# A helical minibinder against an IraD/Gp25-like protein

The starting design is a 71-residue minibinder with three helices, and it has no clearly defined place on its target, an IraD/Gp25-like domain-containing protein from Comamonadaceae. All structures and effects on binding here are a prediction model's estimates, not measurements.

Target sequence: MMNVKTGRRLDYSAHISQSITDILTTPIGSRLMRRGYGSFIPQLIDQPMTDANILRLQAATAQAIMKHEPRTRLTRAALAFDASGRAVMQIERKDRGQASTRRQNISIQPGAGT

Starting design: MKKYSKAQEKFQKLLVKFLDKVQDKFDNGDSEKVDKIVEKVFKAIEKAAKKKGASPEVFVKAFEKFVKAIE

Modelled complex:
């Protein structure tokens, strides 16, 4: 529950962040009632991490967010790797109704690739 | 590394322009048209990447072409 005295702006941004994470980590076709929902990221992350695949992952991120999360405008998507070597999508976005850009890191690799 | 950073920078600029154009069309109620544009763009980008393999410059050039086409 999110009613613990959090401000409306935090709830709004947190909902967008949750939505983005769900979109990027959901394979397209995996939701029976929403077969177009999700992204190509789960399929791409299984392929060799070439420079071209990194750009494909970044484009897939942009496509999926734009298609499924209209409350925000993506301004940057860059693939990075954390200390464990796992792929993390670093995004910058401007949420509708907010003045400043927000950053979000999304773990897009299941725990198998270290 | 230097070529990756250069292609990445150009990709980010194109991304901002692309999202701005498509978001405006969503706001104006053209959601079905936007879905087709988005599908075409990513299908074409995927085709370009598959055809030539791992060249980031080819990928960015393909993306640039599609950003221009939606203007």
């Amino acid at each position: 529950m999110m009613n613990v005295k959090t401000g409306r702006r935090l709830d709004y941004s947190a909902h967008i962040s949750q939505s983005i994470t769900d979109i990027l980590t959901t394979p397209i076709g995996s939701r029976l009632m929403r077969r177009g929902y999700g992204s190509f990221i789960p399929q791409l992350i299984d392929q060799p991490m070439t420079d071209a695949n990194i750009l494909r992952l970044q484009a897939a991120t942009a496509q999926a967010i734009m298609k499924h999360e209209p409350r925000t405008r993506l301004t940057r998507a860059a693939l990075a790797f954390d200390a464990s070597g796992r792929a993390v999508m670093q995004i910058e976005r401007k949420d509708r109704g907010q003045a400043s850009t927000r950053r979000q890191n999304i773990s897009i690799q299941p725990g198998a690739g270290t | 590394m230097k070529k990756y950073s250069k292609a990445q920078e150009k990709f980010q600029k194109l991304l901002v322009k692309f999202l701005d154009k498509v978001q405006d069309k969503f706001d104006n109620g053209d959601s079905e048209k936007v879905d087709k544009i988005v599908e075409k763009v990513f299908k074409a980008i995927e085709k370009a990447a598959k055809k030539k393999g791992a060249s980031p410059e080819v990928f960015v050039k393909a993306f640039e072409k599609f950003v221009k086409a939606i203007e």

Each variant is built from and compared with the template, meaning the best design so far. Replacements always refer to the binder.

## Helix 1 and its neighbours

Problem: Leu15, in helix 1, has no reliable target contacts. What does L15A do?

Solution: The variant ranks lower and still finds no settled position, so contacts cannot explain the result.

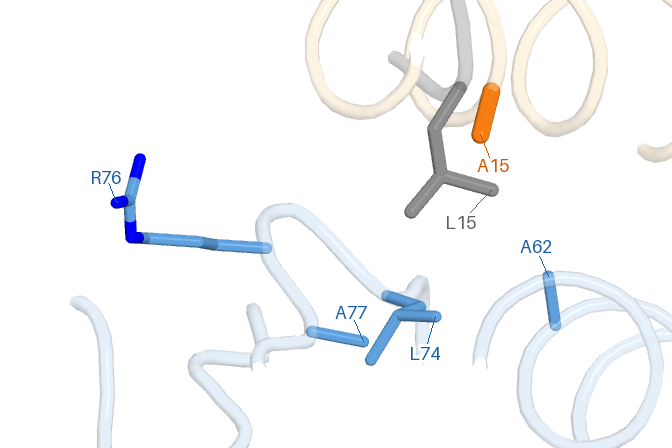
L15A near target Ala62, Leu74, Arg76 and Ala77, with the old side chain gray, the new one orange and the target's residues blue. Here and below, any dashes link polar atoms that lie close in one sampled model; some don't hold up in repeat predictions, and the text doesn't count them.

Problem: Gln23, further along helix 1, also lacks a defined partner. How does Q23Y fare?

Solution: Predicted binding is far stronger, and this becomes the template. The binder now docks, with Tyr23 against target Met66, Arg73 and Leu74 and hydrogen-bonded to the Leu74 backbone. Tyrosine probably suits this spot because its ring covers nonpolar surface while its hydroxyl can reach the target's strand.

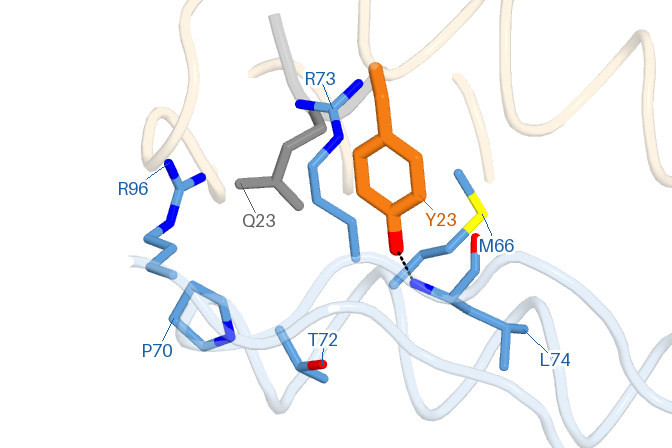
Q23Y beside target Met66, Arg73 and Leu74.

Problem: Binder Lys2 touches target Phe81, Tyr23 holds the strand, and Phe42 in helix 2 rests on target Ala59 and Gln63. What follows from K2I, Y23V and F42L?

Solution: This variant ranks far worse and loses its defined placement. Removing two aromatic rings from the interface is a plausible cause, though the three effects cannot be separated.

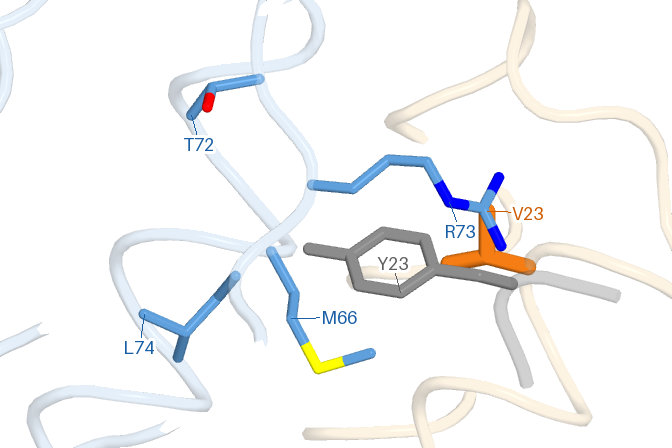
Y23V, laid onto the template's pose, near target Met66, Arg73 and Leu74.

Problem: Binder Tyr23 lies against positively charged target Arg73. What happens with Y23E?

Solution: It is predicted to be very damaging. Glu23 forms a salt bridge with Arg73 but gives up Met66 and Leu74, and binder Lys2, Phe11 and Asp24 lose contacts too. A charge pair apparently cannot substitute for the ring and its backbone hydrogen bond.

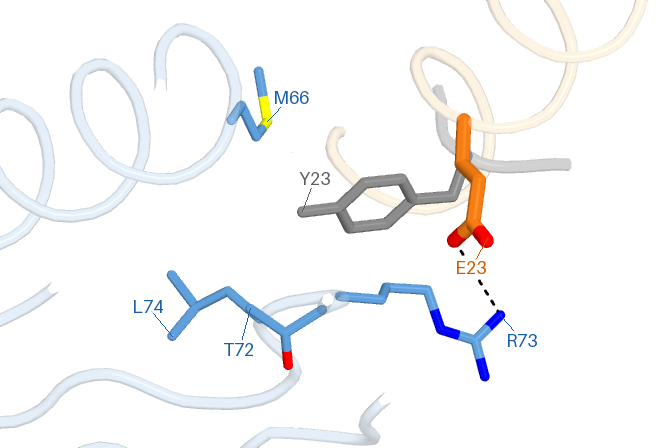
Y23E with target Met66, Arg73 and Leu74.

## Around target Leu55 and Gln58

Problem: Gln8, in helix 1, touches target Leu55 and hydrogen-bonds to Gln58, while Glu39, in helix 2, grazes target Gln63. How do Q8R and E39L perform together?

Solution: Predicted binding is much weaker. Arg8 turns to target Ile54 and the Leu79 backbone, Leu39 remains marginal, and binder Lys2 leaves target Phe81. The longer arginine may fit poorly where glutamine sat, but it is not tested alone.

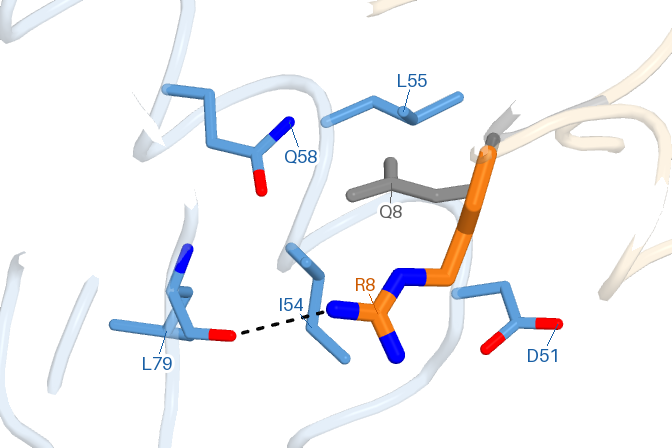
Q8R among target Ile54, Leu55, Gln58 and Leu79.

Problem: Binder Gln8 meets target Leu55 and Gln58, Glu46 in helix 2 forms a salt bridge with target Arg56, and Phe59 in helix 3 leans on Leu55 and Arg56. What about Q8Y, E46A and F59L?

Solution: The combination ranks far lower, with no dependable docking. Alanine cannot keep the salt bridge and tyrosine may crowd position 8, although neither can be singled out.

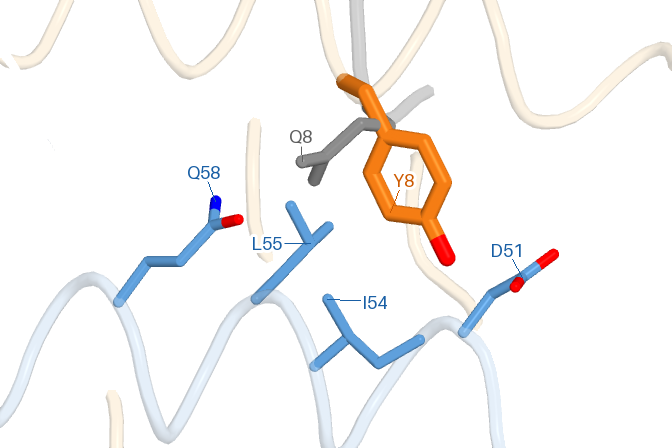
Q8Y near target Ile54, Leu55 and Gln58.

## The amino terminus and the first two helices

Problem: Binder Lys2, in the terminal loop, contacts target Phe81, and Val16, in helix 1, brushes target Thr75. What do K2H and V16S do?

Solution: The pair ranks better and enters the template. His2 has no lasting partner, Ser16 still only skims Thr75, and binder Glu46 stops packing against target Arg56. These contacts leave the gain unexplained.

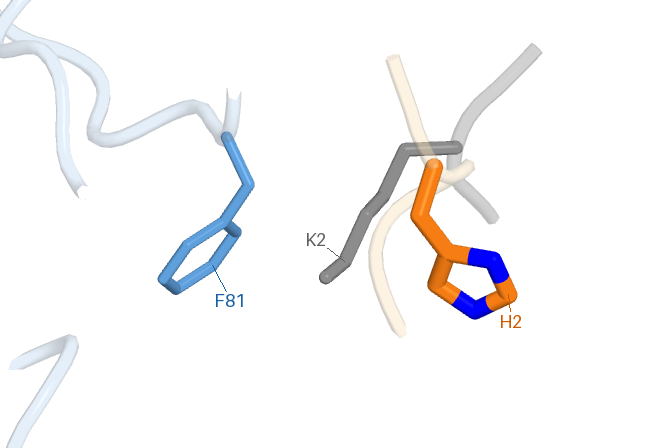
K2H near target Phe81.

Problem: Lys40, in helix 2, makes no persistent contact with the target. How does K40Q compare?

Solution: It is predicted to be tolerated, with about the same rank, and the template stays. Gln40 is equally uninvolved, which probably explains why the lost charge matters little.

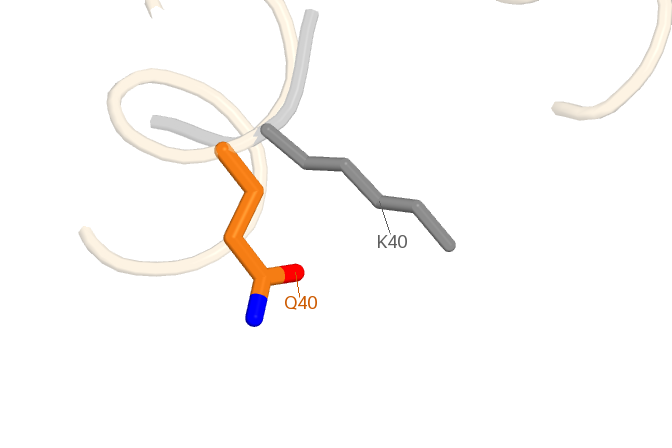
K40Q, with no target residue close enough to be drawn.

Problem: Binder Tyr4 grazes target Ala78 and Leu79, Phe11 in helix 1 covers target Leu55, Gln58 and Ala59, and Glu39 brushes target Gln63. What comes of Y4F, F11Y and E39D?

Solution: The variant ranks much worse, even though Asp39 gains a hydrogen bond to Gln63 and a salt bridge with target Lys67. Phe4 loses touch, Tyr11 loses Ala59, and binder Gln8 comes off Leu55. A hydroxyl may be unwelcome in the largely nonpolar site of Phe11, but the other replacements could contribute.

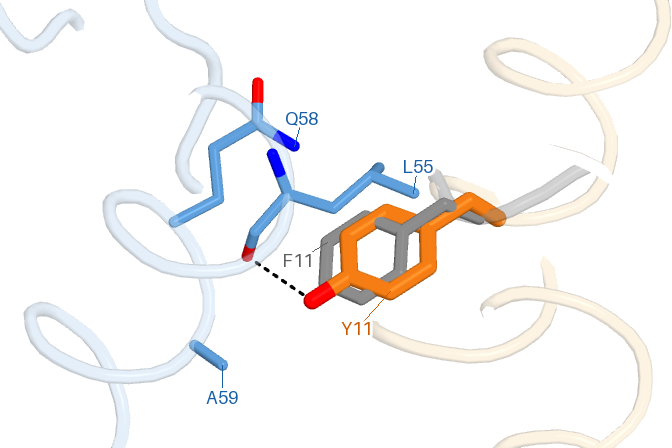
F11Y against target Leu55, Gln58 and Ala59.

## The target helix and adjoining strand

Problem: Leu19, in helix 1, contacts target Met66, Leu74 and Thr75. Binder Tyr23 holds the same strand, and Val38, in helix 2, meets target Gln63 and Met66. What is the effect of L19S, Y23L and V38Q?

Solution: Predicted binding is far weaker, and the binder no longer settles on the target. All three original residues touch Met66, so together the replacements probably dismantle a hydrophobic cluster.

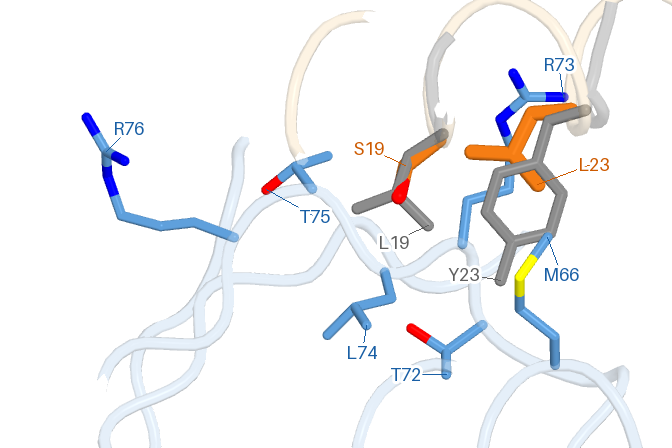
Y23L and L19S, laid onto the template's pose, near target Met66, Arg73, Leu74 and Thr75.

Problem: Binder Phe59 lies on target Leu55 and Arg56. What does F59L do by itself?

Solution: It is predicted to be advantageous and is carried forward. Leu59 keeps both contacts and adds target Ala52, suggesting that a smaller, branched side chain nestles better against this helix. The earlier loss with Q8Y and E46A therefore probably involved those companions.

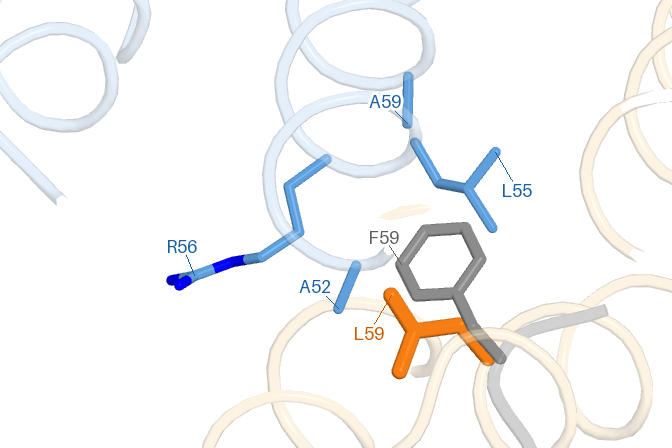
F59L beside target Ala52, Leu55 and Arg56.

Problem: Binder Tyr23 contacts target Met66, Arg73 and Leu74, and its neighbour Asp24 forms a salt bridge with Arg73. How do Y23Q and D24E fare?

Solution: They rank far lower. Gln23 touches and hydrogen-bonds to Arg73 but misses Met66 and Leu74, while Glu24 has no steady partner. As with Y23E, engaging Arg73 alone seems insufficient.

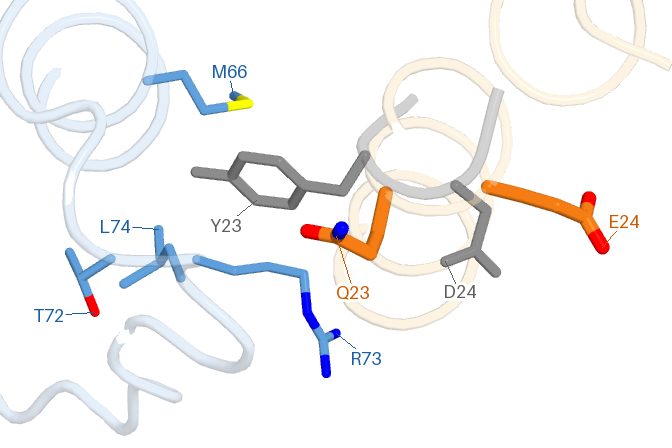
Y23Q and D24E near target Met66, Arg73 and Leu74.

Problem: Phe26, in helix 1, has no regular target contact. Binder Ser55, in a loop, grazes target Ala52, and Pro56, in helix 3, rests on target Asp51 and Ala52. What happens with F26M, S55N and P56A?

Solution: The variant ranks higher and becomes the template. Met26 just reaches target Arg73, Asn55 still grazes Ala52, and Ala56 keeps only Asp51. Binder Tyr23 loses its packing against target Leu74 but retains the hydrogen bond. The contacts offer no clear reason for the gain.

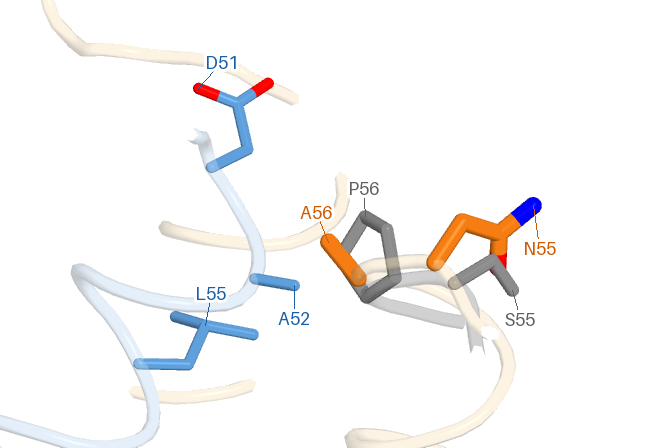
P56A and S55N near target Asp51, Ala52 and Leu55.

## Around target Arg73

Problem: Binder Leu19 sits against target Met66, Leu74 and Thr75, while Tyr23 touches Met66 and Arg73 and bonds to the Leu74 backbone. What do L19Q and Y23W bring?

Solution: The pair is predicted to be strongly damaging. Trp23 shifts to target Thr72, Arg73 and Arg96, and Gln19 takes over the backbone bond. Binder Asp20 pairs with Arg73, Asp27 switches from Arg73 to Arg96, and Gln8 loses its bond to target Gln58. The bulkier ring and polar glutamine may together distort the fit, despite the new contacts.

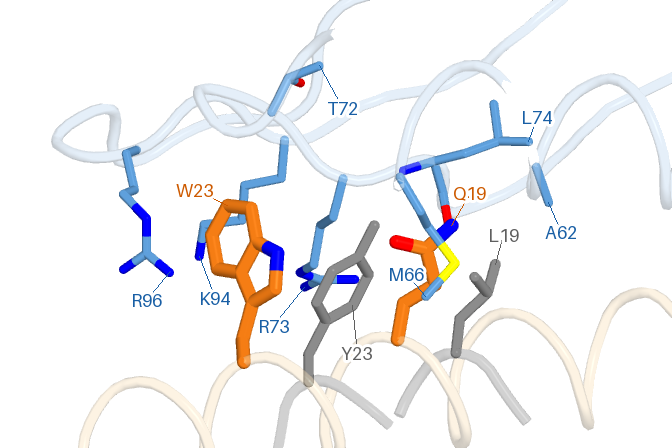
Y23W and L19Q among target Met66, Thr72, Arg73, Leu74 and Arg96.

Problem: Asp27, in helix 1, forms a salt bridge with target Arg73. How does D27E compare?

Solution: Predicted binding is essentially unchanged, so Asp27 stays. Glu27 keeps the bridge, binder Asp20 and Asp24 also pair with Arg73, and Tyr23 packs against target Leu74 again. Either acid seems adequate, and the extra contacts bring no evident benefit.

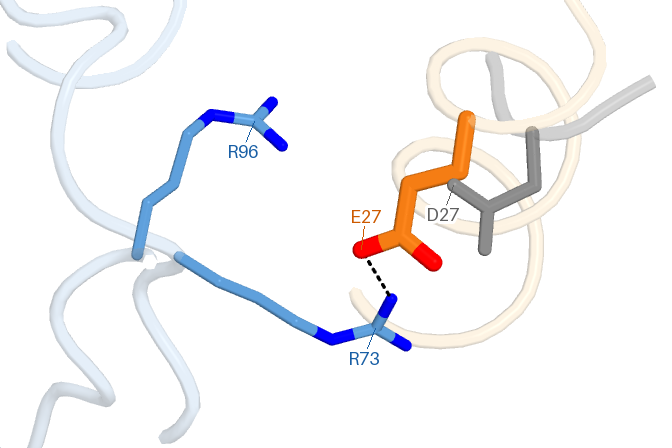
D27E near target Arg73 and Arg96.

## Helix 2 and the surrounding surface

Problem: Binder Val38 fits against target Gln63 and Met66. What does V38A do?

Solution: It ranks worse. Ala38 only skims Met66, and binder Gln12 and Tyr23 lose their hydrogen bonds to the backbone of target Ala77 and Leu74. New contacts from binder Tyr4, Ser5 and Gln8 do not compensate. Valine's nonpolar bulk probably helps seat the binder against the strand.

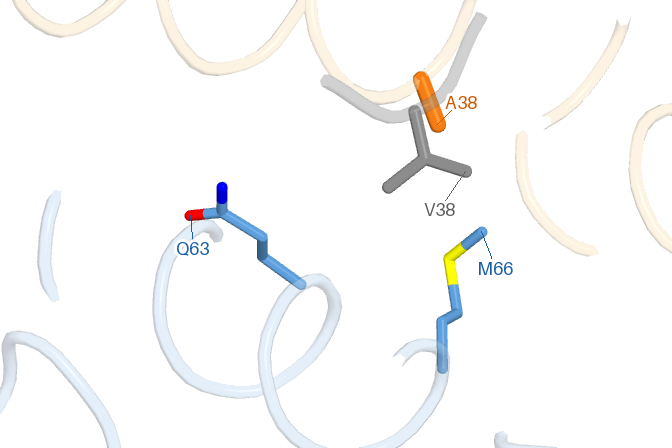
V38A beside target Gln63 and Met66.

Problem: Binder Met1 and Lys10 have no steady target partners, whereas Glu46 pairs with target Arg56. What follows from M1N, K10R and E46D?

Solution: The set is predicted to be neutral and is not adopted. Asn1 and Arg10 remain uninvolved, and Asp46 preserves the salt bridge, suggesting that charge matters more than length here.

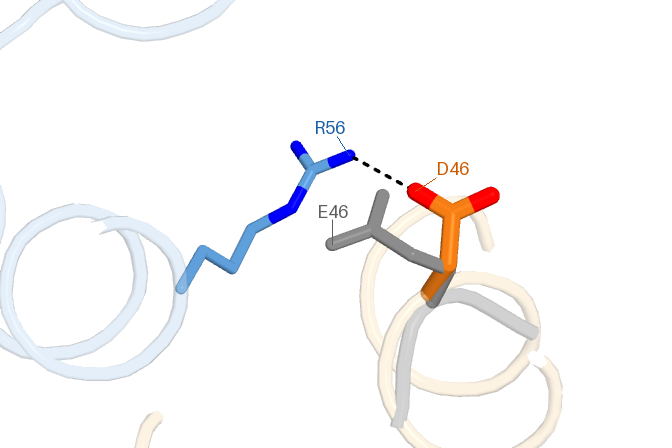
E46D with target Arg56.

Problem: Asp20, in helix 1, has no consistent target contact in the template. How does D20E fare?

Solution: It ranks about the same, leaving the template in place. Glu20 also lacks a steady partner, so the extra length presumably changes little.

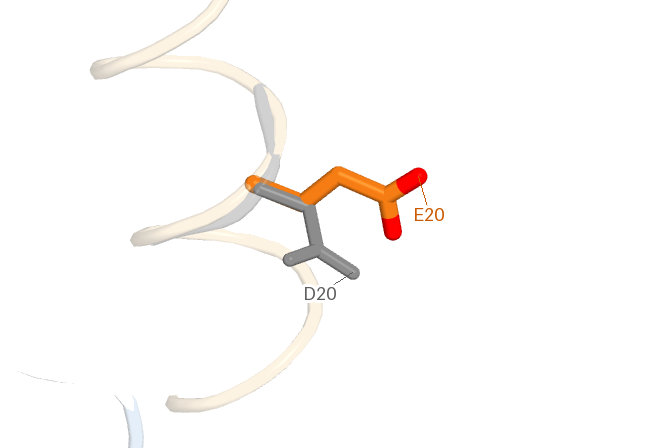
D20E, with no target residue near enough to be shown.

## What the target wants

The best design carries K2H, V16S, Q23Y, F26M, S55N, P56A and F59L. It ranks far better than the start and has a confidently predicted interface.

Final design: MHKYSKAQEKFQKLLSKFLDKVYDKMDNGDSEKVDKIVEKVFKAIEKAAKKKGANAEVLVKAFEKFVKAIE

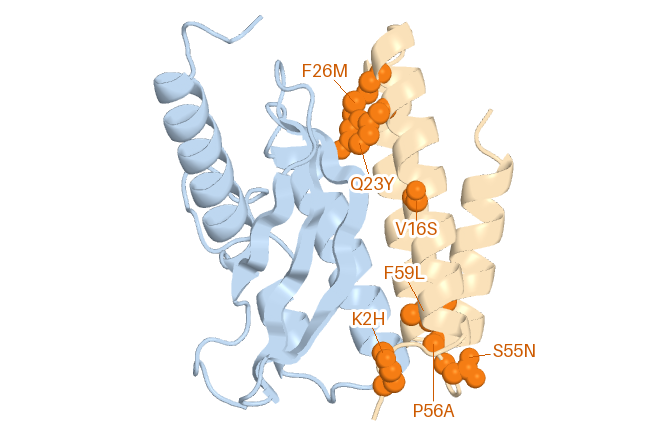
The final complex, with the target pale blue, the binder pale orange and side chains that differ from the start as orange spheres.

The predictions favor tyrosine at binder position 23 above all, covering target Met66 and Arg73 and hydrogen-bonding to the Leu74 backbone. Around Met66 they favor a nonpolar cluster of binder Phe18, Leu19, Val38 and Phe42. Further along the target helix, binder Phe11 covers Leu55, Gln58 and Ala59, while leucine is preferred to phenylalanine at position 59.

Polar contacts complete the modelled interface: binder Gln8 bonds to target Gln58, and Gln12 to the target's Ala77 backbone. Acids at binder positions 27 and 46 meet target Arg73 and Arg56, with either aspartate or glutamate tolerated.

The predictions argue against replacing Tyr23, shrinking Val38 or trading nonpolar packing for extra salt bridges. Polar residues at binder positions 11 and 19, and larger ones at position 8, also look risky, though they appear only in combined replacements.